Mutating a nanobody against an Rrf2 family transcriptional regulator

The target is an Rrf2 family transcriptional regulator from Burkholderiaceae: MRLTDYTDYSLRVMLYLAVRGEGLATIQEISDAYGISKNHLMKVVQQLGELGWVDTVRGRNGGLRLFPASLELTVGQVVRATESDFALVGCFATDGGESRGCVIEPQCRLKGVLAAARDAFFAELDRHRLGELAEPASPLAALLGIRPVVPVRAESSPDDPSATAEPPSAAG

The starting binder is this nanobody, numbered sequentially rather than by an antibody scheme: QVQLVESGGGLVQVGGSLRLSCVVSGSITSNAIMGWYRQAPGKRREMVADILSNGYPTYAGSVKGRFTISRDNAKKTSYLQMNNVKPEDTGVYYCRLLDRRKYWGQGTQVTVSS

The two are predicted to dock like this:
């Protein structure tokens, strides 16, 4: 069982924007950070904008950011909105419509077991908000290639002659 | 100027039902998220239910199956139907709106008596 690419990429885009914080990101920088094609990300971002979760700022200095409200979304809320179907087996086979039927359905305990498993999956996802997953931001930013403003080493260590201009590693 | 006005709080017996309403006044976007939170004395404010702009609800585990959130986008109103209430449901219930910013109502007291 696997989430769709749409759900996976939606979660990754929103996590990237949450870690990046304020300011605008480009689709290109997100593409570079995750190795996801720009064409896929363009489609995902359009749909996240239609859901009201990503702010697409127009203009030559535009870009992407989360609305502040989006940090309050749970992983479960995102998955439910981006996945069209969580029917695990044929007798689940509708989004509130009719099931496809099953000859043992009057006595079938398997449907109940699988429904409970799906409910447990969402119960765990509902415990985790996007803002929570973006913390601590510094280690995640380092992994994503989001560079912080580099503290000057000479400010903190008078004994250490500044031998390198390379920024220090982001650490949590 | 966004304002949230809760109503429907009060005293309810264990096992009973109560319906809370929150009316939003002012200009809000079509992507606003509505919700209900509660705070018992001495505890942190906790989520009870949220409902997305597309109508998709989410519930705290402690209320799932007993409480139902719904919304009427035309009236800019959210509802929390509280069924089979328990003593631990006692607290101040706050309406919350997420619409670029976070907005809170002033709260309505719900007291569950045995």
């Amino acid at each position: 069982m696997r989430l769709t690419d749409y759900t996976d990429y939606s979660l990754r885009v929103m996590l990237y924007l949450a870690v990046r914080g304020e300011g605008l990101a480009t689709i290109q920088e997100i593409s570079d950070a995750y190795g996801i094609s720009k064409n896929h990300l363009m489609k995902v971002v359009q749909q996240l904008g239609e859901l009201g979760w990503v702010d697409t700022v127009r203009g030559r200095n535009g870009g992407l950011r989360l609305f502040p409200a989006s940090l309050e979304l749970t992983v479960g809320q995102v998955v439910r909105a981006t996945e069209s179907d969580f029917a695990l087996v044929g007798c689940f086979a509708t989004d509130g419509g009719e099931s496809r039927g099953c000859v043992i359905e009057p006595q079938c305990r398997l449907k109940g077991v699988l429904a409970a498993a799906r409910d447990a999956f969402f119960a765990e996802l509902d415990r985790h908000r996007l803002g929570e997953l973006a913390e601590p931001a510094s280690p995640l930013a380092a992994l994503l290639g989001i560079r912080p403003v580099v503290p000057v080493r000479a400010e903190s260590s008078p004994d250490d002659p500044s031998a390198t201009a390379e920024p220090p590693s982001a650490a949590g | 100027q966004v304002q949230l006005v809760e109503s429907g709080g009060g005293l309810v017996q264990v096992g009973g039902s109560l319906r809370l309403s929150c009316v939003v006044s002012g200009s809000i976007t079509s992507n606003a998220i509505m919700g209900w939170y509660r705070q018992a004395p001495g505890k942190r404010r906790e989520m009870v239910a949220d409902i997305l702009s597309n109508g998709y609800p989410t519930y705290a585990g402690s209320v799932k199956g007993r409480f139902t959130i719904s919304r009427d986008n035309a009236k800019k109103t959210s509802y929390l139907q509280m069924n089979n209430v328990k003593p631990e449901d006692t607290g101040v219930y706050y309406c919350r709106l997420l619409d670029r910013r976070k907005y809170w109502g002033q709260g309505t007291q719900v007291t569950v008596s045995s």

All structures and effects described here come from computational predictions of the interface, not from measurements.

The first variant carries Y56W in the binder's CDR2, which greatly raises predicted affinity over the starting sequence. With tyrosine, the nanobody has no reliable placement on the target. With tryptophan, it docks with position 56 against target R80, F86 and F122. The larger ring system probably provides an anchor, since it can cover both aromatic side chains and the long stem of an arginine. This variant becomes the parent sequence, the one on which further mutations are made.

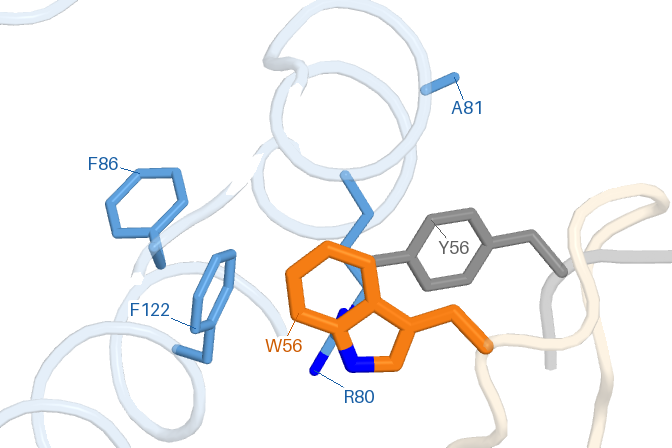
Y56W beside target R80, A81, F86 and F122, with the old side chain gray, the new one orange and target residues blue. Throughout, dashed lines are the polar contacts of just the one model drawn; the text counts only contacts that most of the models share.

Following D50S and W56F together, predicted affinity falls far below that of the parent sequence. Binder D50 had been hydrogen bonding to target Q77, and W56 had been covering the patch around target F122. Both replacements are smaller, and the binder no longer docks convincingly. Phenylalanine may be too small an anchor, but its effect cannot be separated from the serine's.

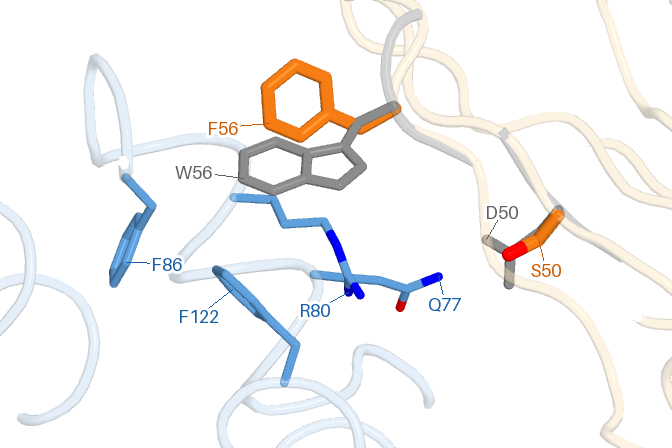
W56F and D50S, overlaid on the parent pose, near target Q77, R80, F86 and F122.

When L52N and W56E are introduced, the modelled complex is much weaker. In the parent sequence, L52 rests against target Q77, R80 and A81, next to the tryptophan's site. The variant trades both hydrophobic side chains for polar ones and has no dependable binding mode, plausibly because too little nonpolar surface remains to bury around target R80.

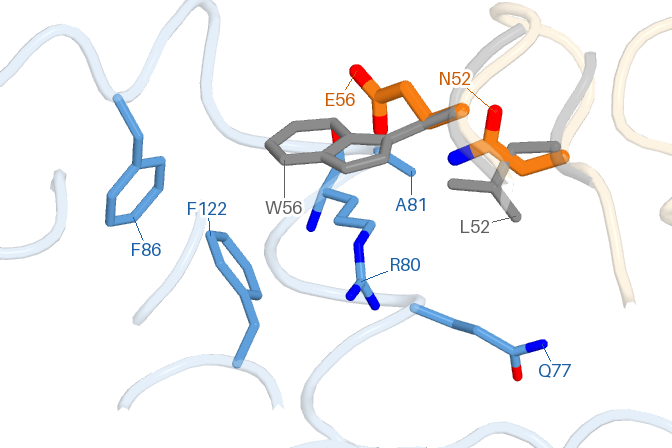
W56E and L52N, overlaid on the parent pose, near target Q77, R80, A81, F86 and F122.

Combining N31I with W56Y is predicted to make the binder far inferior to the parent sequence. N31, in CDR1, had been hydrogen bonding to the backbone of target E50 and touching target L51. An isoleucine side chain cannot make that bond. However, position 56 also returns to the starting tyrosine, which could by itself explain why the placement is uncertain again.

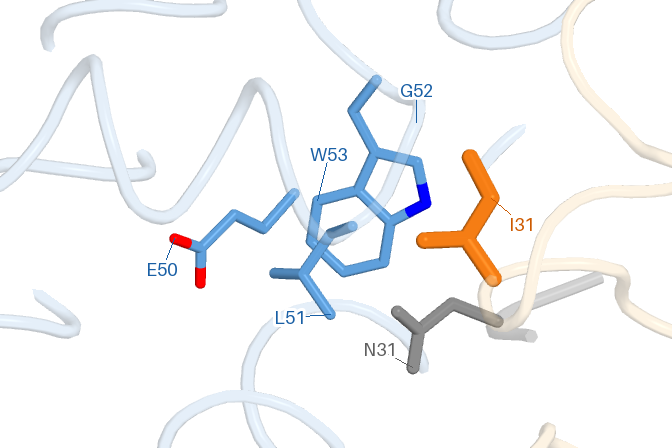
N31I, overlaid on the parent pose, near target E50, L51, G52 and W53.

With I33N and R100W, binding is expected to drop sharply relative to the parent sequence. Binder I33 only grazes target L73 and Q77, while R100, in CDR3, lies against target F67 and shares a backbone hydrogen bond with target A69. No credible complex emerges for the variant, so either the added polarity at 33 or the bulky ring at 100 could be responsible.

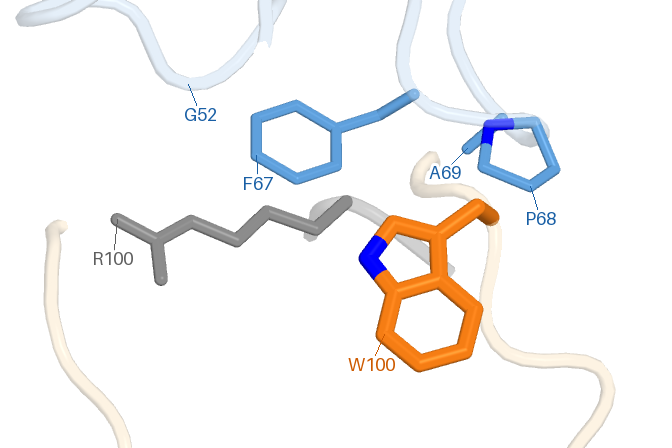
R100W, overlaid on the parent pose, near target G52, F67, P68 and A69.

The binder with R96Y and R100M is a much weaker predicted hit than the parent sequence. It gives up two CDR3 arginines, one forming a salt bridge with target E72 and the other lying on target F67. Its position on the target is too uncertain to read new contacts from, and the Y56W design remains the parent sequence.

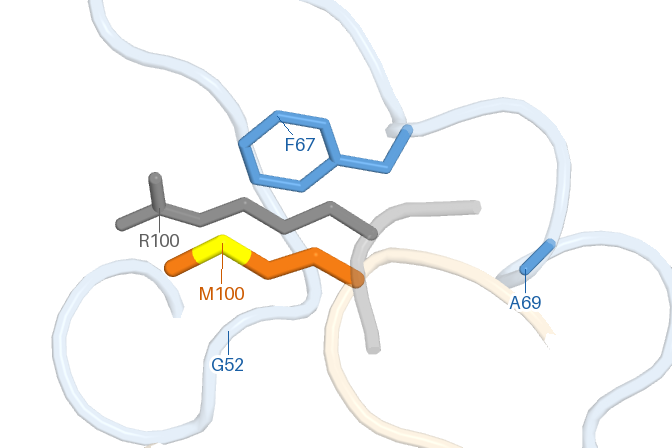
R100M with target G52, F67 and A69.

Against that baseline, L52Q with R101Q raises predicted affinity. Where leucine offered only packing, Q52 still lies against target Q77 and adds hydrogen bonds to that residue's backbone and to target R80. Binder position 101 just brushes target A69 before and after. The contacts therefore point to Q52, though neither mutation is tested alone.

The binder also shifts: its Y37 gains a hydrogen bond to target R129 and its L98 meets target E72, while its D50 loses the bond to target Q77 and its R96 ends up near the like charge of target R129. Both mutations join Y56W in the new parent sequence.

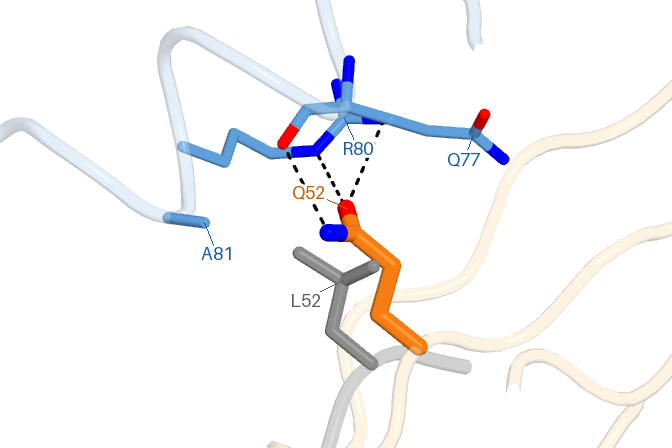
L52Q with target Q77, R80 and A81.

After Q52N and R96W, computed affinity decreases from that of the parent sequence. Asparagine is one carbon shorter than glutamine, and it bonds to the backbone of target R80 without holding target Q77. W96 removes the charge repulsion but hardly reaches the target. The binder moves, gaining contacts that include a salt bridge from its K64 to target D119, and losing others with target E72, D126 and R129. The gains apparently do not cover the losses.

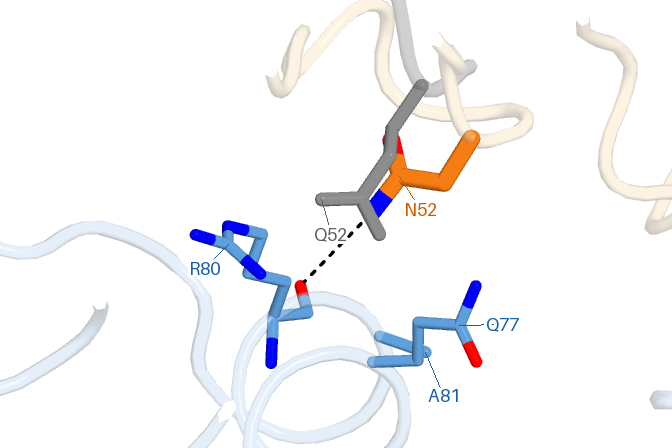
Q52N with target Q77, R80 and A81.

When Q52L and L98F are introduced, the predicted complex is about as tight as with the parent sequence. L52 gives up the glutamine's hydrogen bonds and sits against target R80 and A81. In CDR3, L98 had touched target A69 and E72, whereas F98 spreads over target W53, A69, S70 and L73 in a shifted pose. Broader packing may offset the lost bonds, or both changes may be neutral. Neither is kept.

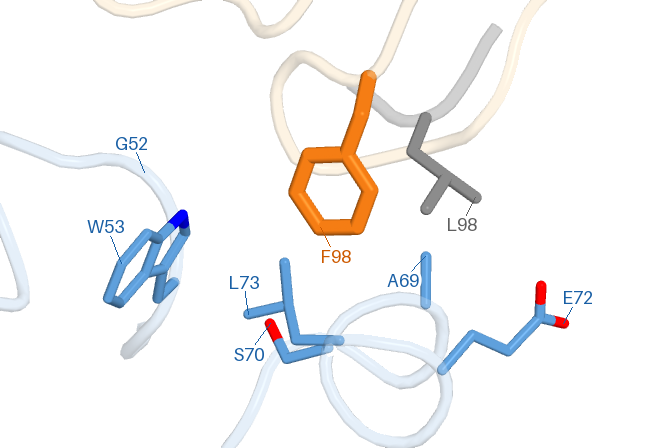
L98F with target W53, A69, S70, E72 and L73.

R100T alone is predicted to leave the binder inferior to the parent sequence. Threonine still contacts target F67, but the backbone hydrogen bond with target A69 disappears, as does the bond from binder Y37 to target R129 when the pose shifts. A side chain can influence where its backbone sits, and arginine may help hold this loop in position.

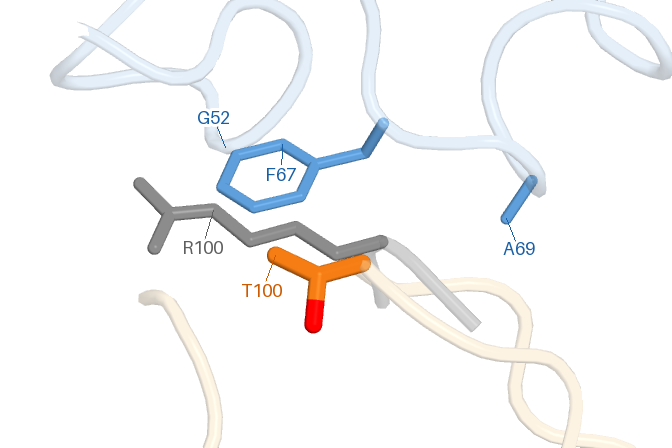
R100T near target G52, F67 and A69, with the parent binder overlaid on the new pose.

With N31T, binding is expected to stay level with the parent sequence. Threonine keeps the packing against target L51 and hydrogen bonds to that residue's backbone instead of target E50's, so one small polar residue seems to stand in for another. As the pose adjusts, binder K102 settles against target E72 and binder Q52 loses its bond to target R80. The parent sequence is unchanged.

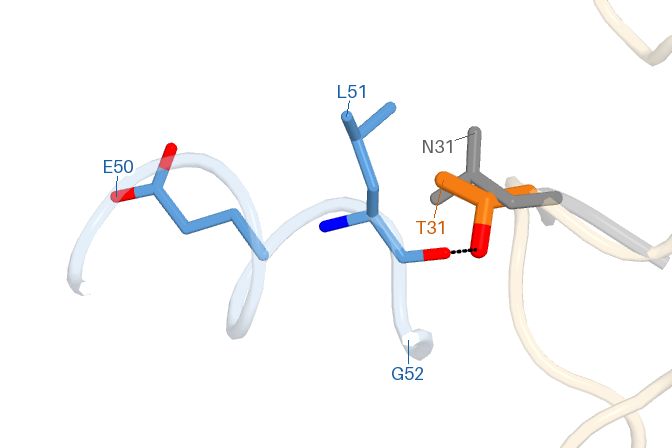
N31T with target E50, L51 and G52.

The binder with R96D is a comparable predicted hit to the parent sequence. The positive charge near target R129 is gone, but aspartate finds no lasting partner. A shift restores the bond from binder D50 to target Q77 and adds CDR3 packing against target L73 and G52, without a net benefit. The repulsion was probably not costing much, and the mutation is not kept.

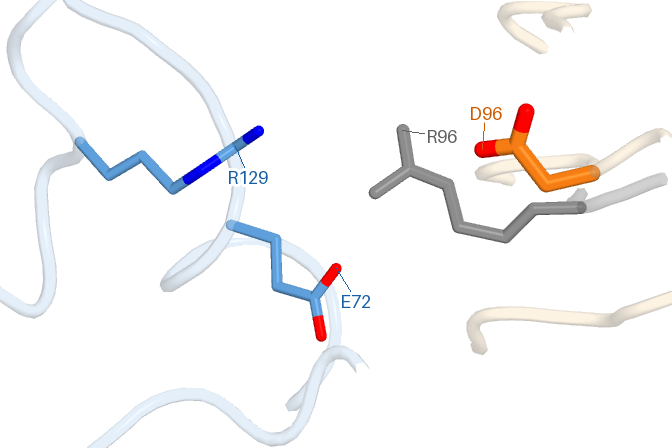
R96D with target E72 and R129.

Relative to the parent sequence, I33V with L98E greatly lowers predicted affinity. Binder I33 had been resting on target Q77, and L98 on target A69 and E72, but the variant cannot be placed with confidence. A glutamate beside target E72 would bring two negative charges together, a likely problem, although the shorter valine may contribute too.

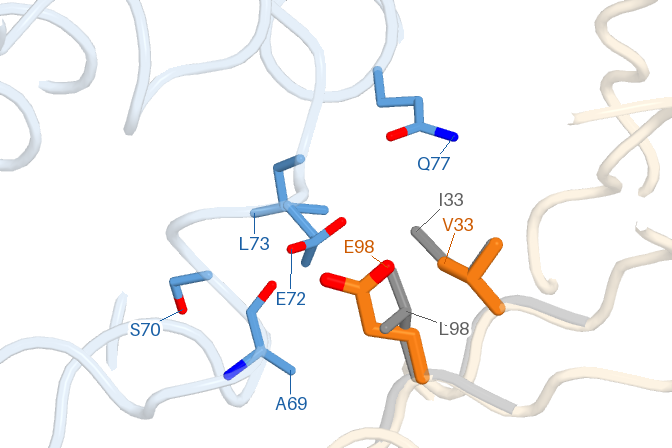
L98E and I33V, overlaid on the parent pose, near target A69, E72, L73 and Q77.

Following W56S and R100A, modelled affinity decreases steeply from that of the parent sequence. Two large side chains are cut back at once, one from target R80 and F122 and the other from target F67. No well-defined complex remains, consistent with losing support in both CDR2 and CDR3.

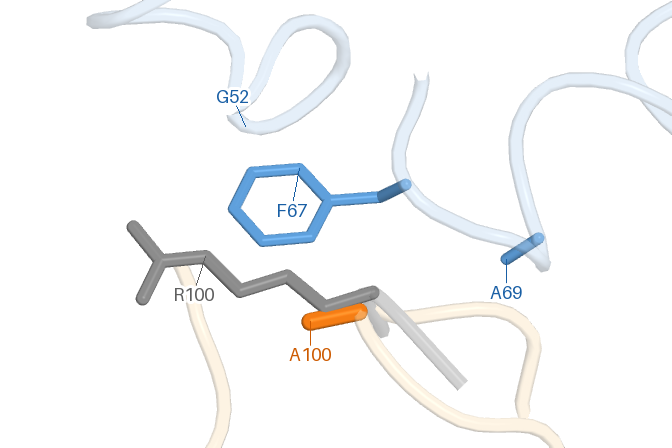
R100A, overlaid on the parent pose, near target G52, F67 and A69.

When Q52L and W56Y restore two starting residues, the computed complex is far weaker than with the parent sequence. L52 touches target A81 but makes none of the glutamine's hydrogen bonds, and Y56 reaches target R80 but not F122. Contacts with target D126 and R129 also go. Since Q52L was tolerated alongside L98F, losing the tryptophan is the likelier cause.

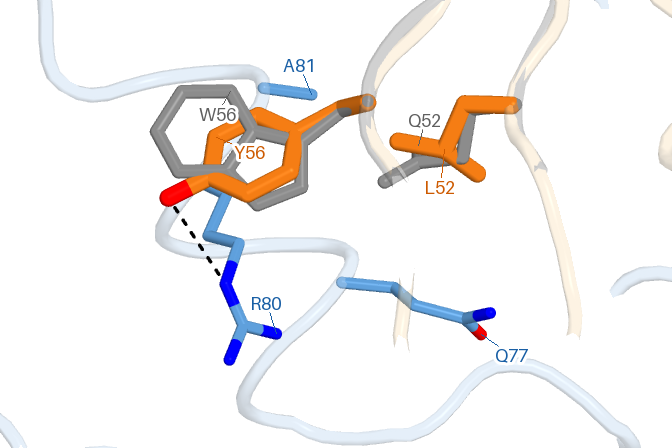
Q52L and W56Y near target Q77, R80 and A81, with the parent binder overlaid on the new pose.

Pairing N31T with K102I is predicted to make the binder superior to the parent sequence. T31 again bonds to the backbone of target L51. In CDR3, the lysine's salt bridge with target E72 gives way to isoleucine packing against target A69 and E72. The pose shifts, bringing binder L98 onto target L73 and restoring the bond from binder D50 to target Q77. Hydrogen bonds to target R80 and R129 are lost, along with the repulsion at binder R96.

Because N31T alone was neutral, K102I probably drives the gain. Exposed salt bridges compete with water, so nonpolar packing can be worth more. Both mutations enter the parent sequence.

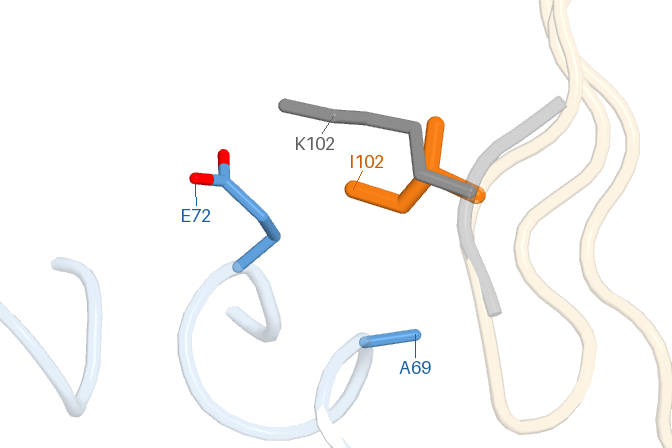
K102I with target A69 and E72.

With D50H, binding is expected to fall far below that of the updated parent sequence. Histidine hydrogen bonds to target Q77, as aspartate did, and even adds packing against it, so the contacts do not explain the loss. The aspartate's charge or smaller size may matter, and it stays.

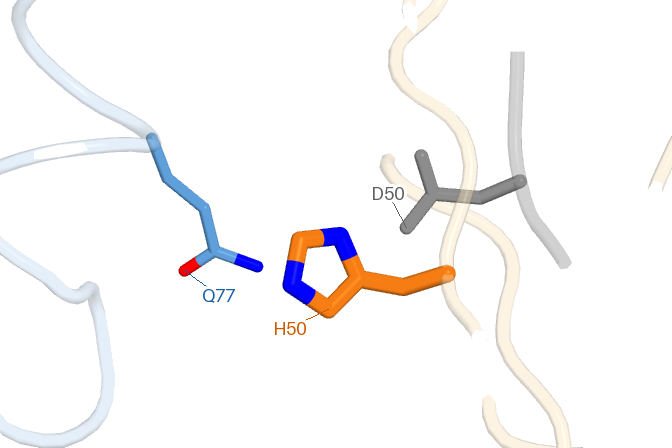
D50H with target Q77.

The best design overall carries N31T, L52Q, Y56W, R101Q and K102I. It is predicted to bind far better than the starting nanobody, with moderate confidence in its modelled interface.

Its sequence is: QVQLVESGGGLVQVGGSLRLSCVVSGSITSTAIMGWYRQAPGKRREMVADIQSNGWPTYAGSVKGRFTISRDNAKKTSYLQMNNVKPEDTGVYYCRLLDRQIYWGQGTQVTVSS

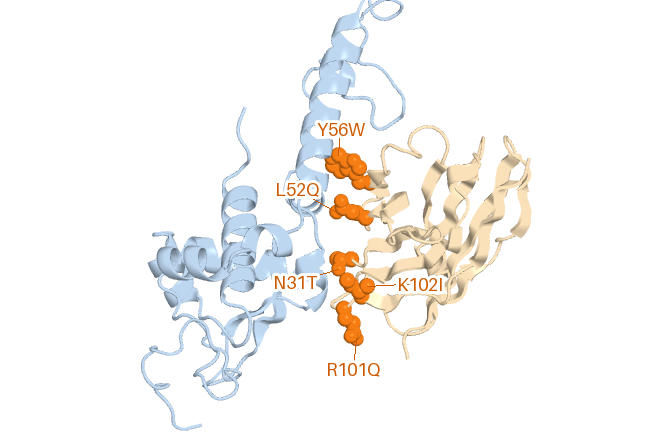
The final complex, with the target pale blue, the binder pale orange and side chains that differ from the start as orange spheres.

For this target, the predictions most clearly favor tryptophan at binder position 56, spanning target R80 and F122. Nearby, they favor isoleucine at 33, aspartate at 50 and glutamine at 52, all gathered around target Q77, although the evidence for 33 and 52 comes only from paired mutations. At binder position 31, either asparagine or threonine can bond to the target backbone while touching target L51.

In CDR3, the predictions favor hydrophobic side chains at 98 and 102 against the target's A69, E72 and L73 surface, and arginine at 100, lying on target F67 with its backbone bonded to target A69. They argue against histidine at binder position 50 and threonine at 100. With less certainty, because other mutations came along, they also discourage a negative charge at 98, asparagine at 52, and phenylalanine, glutamate or serine in place of the tryptophan at 56.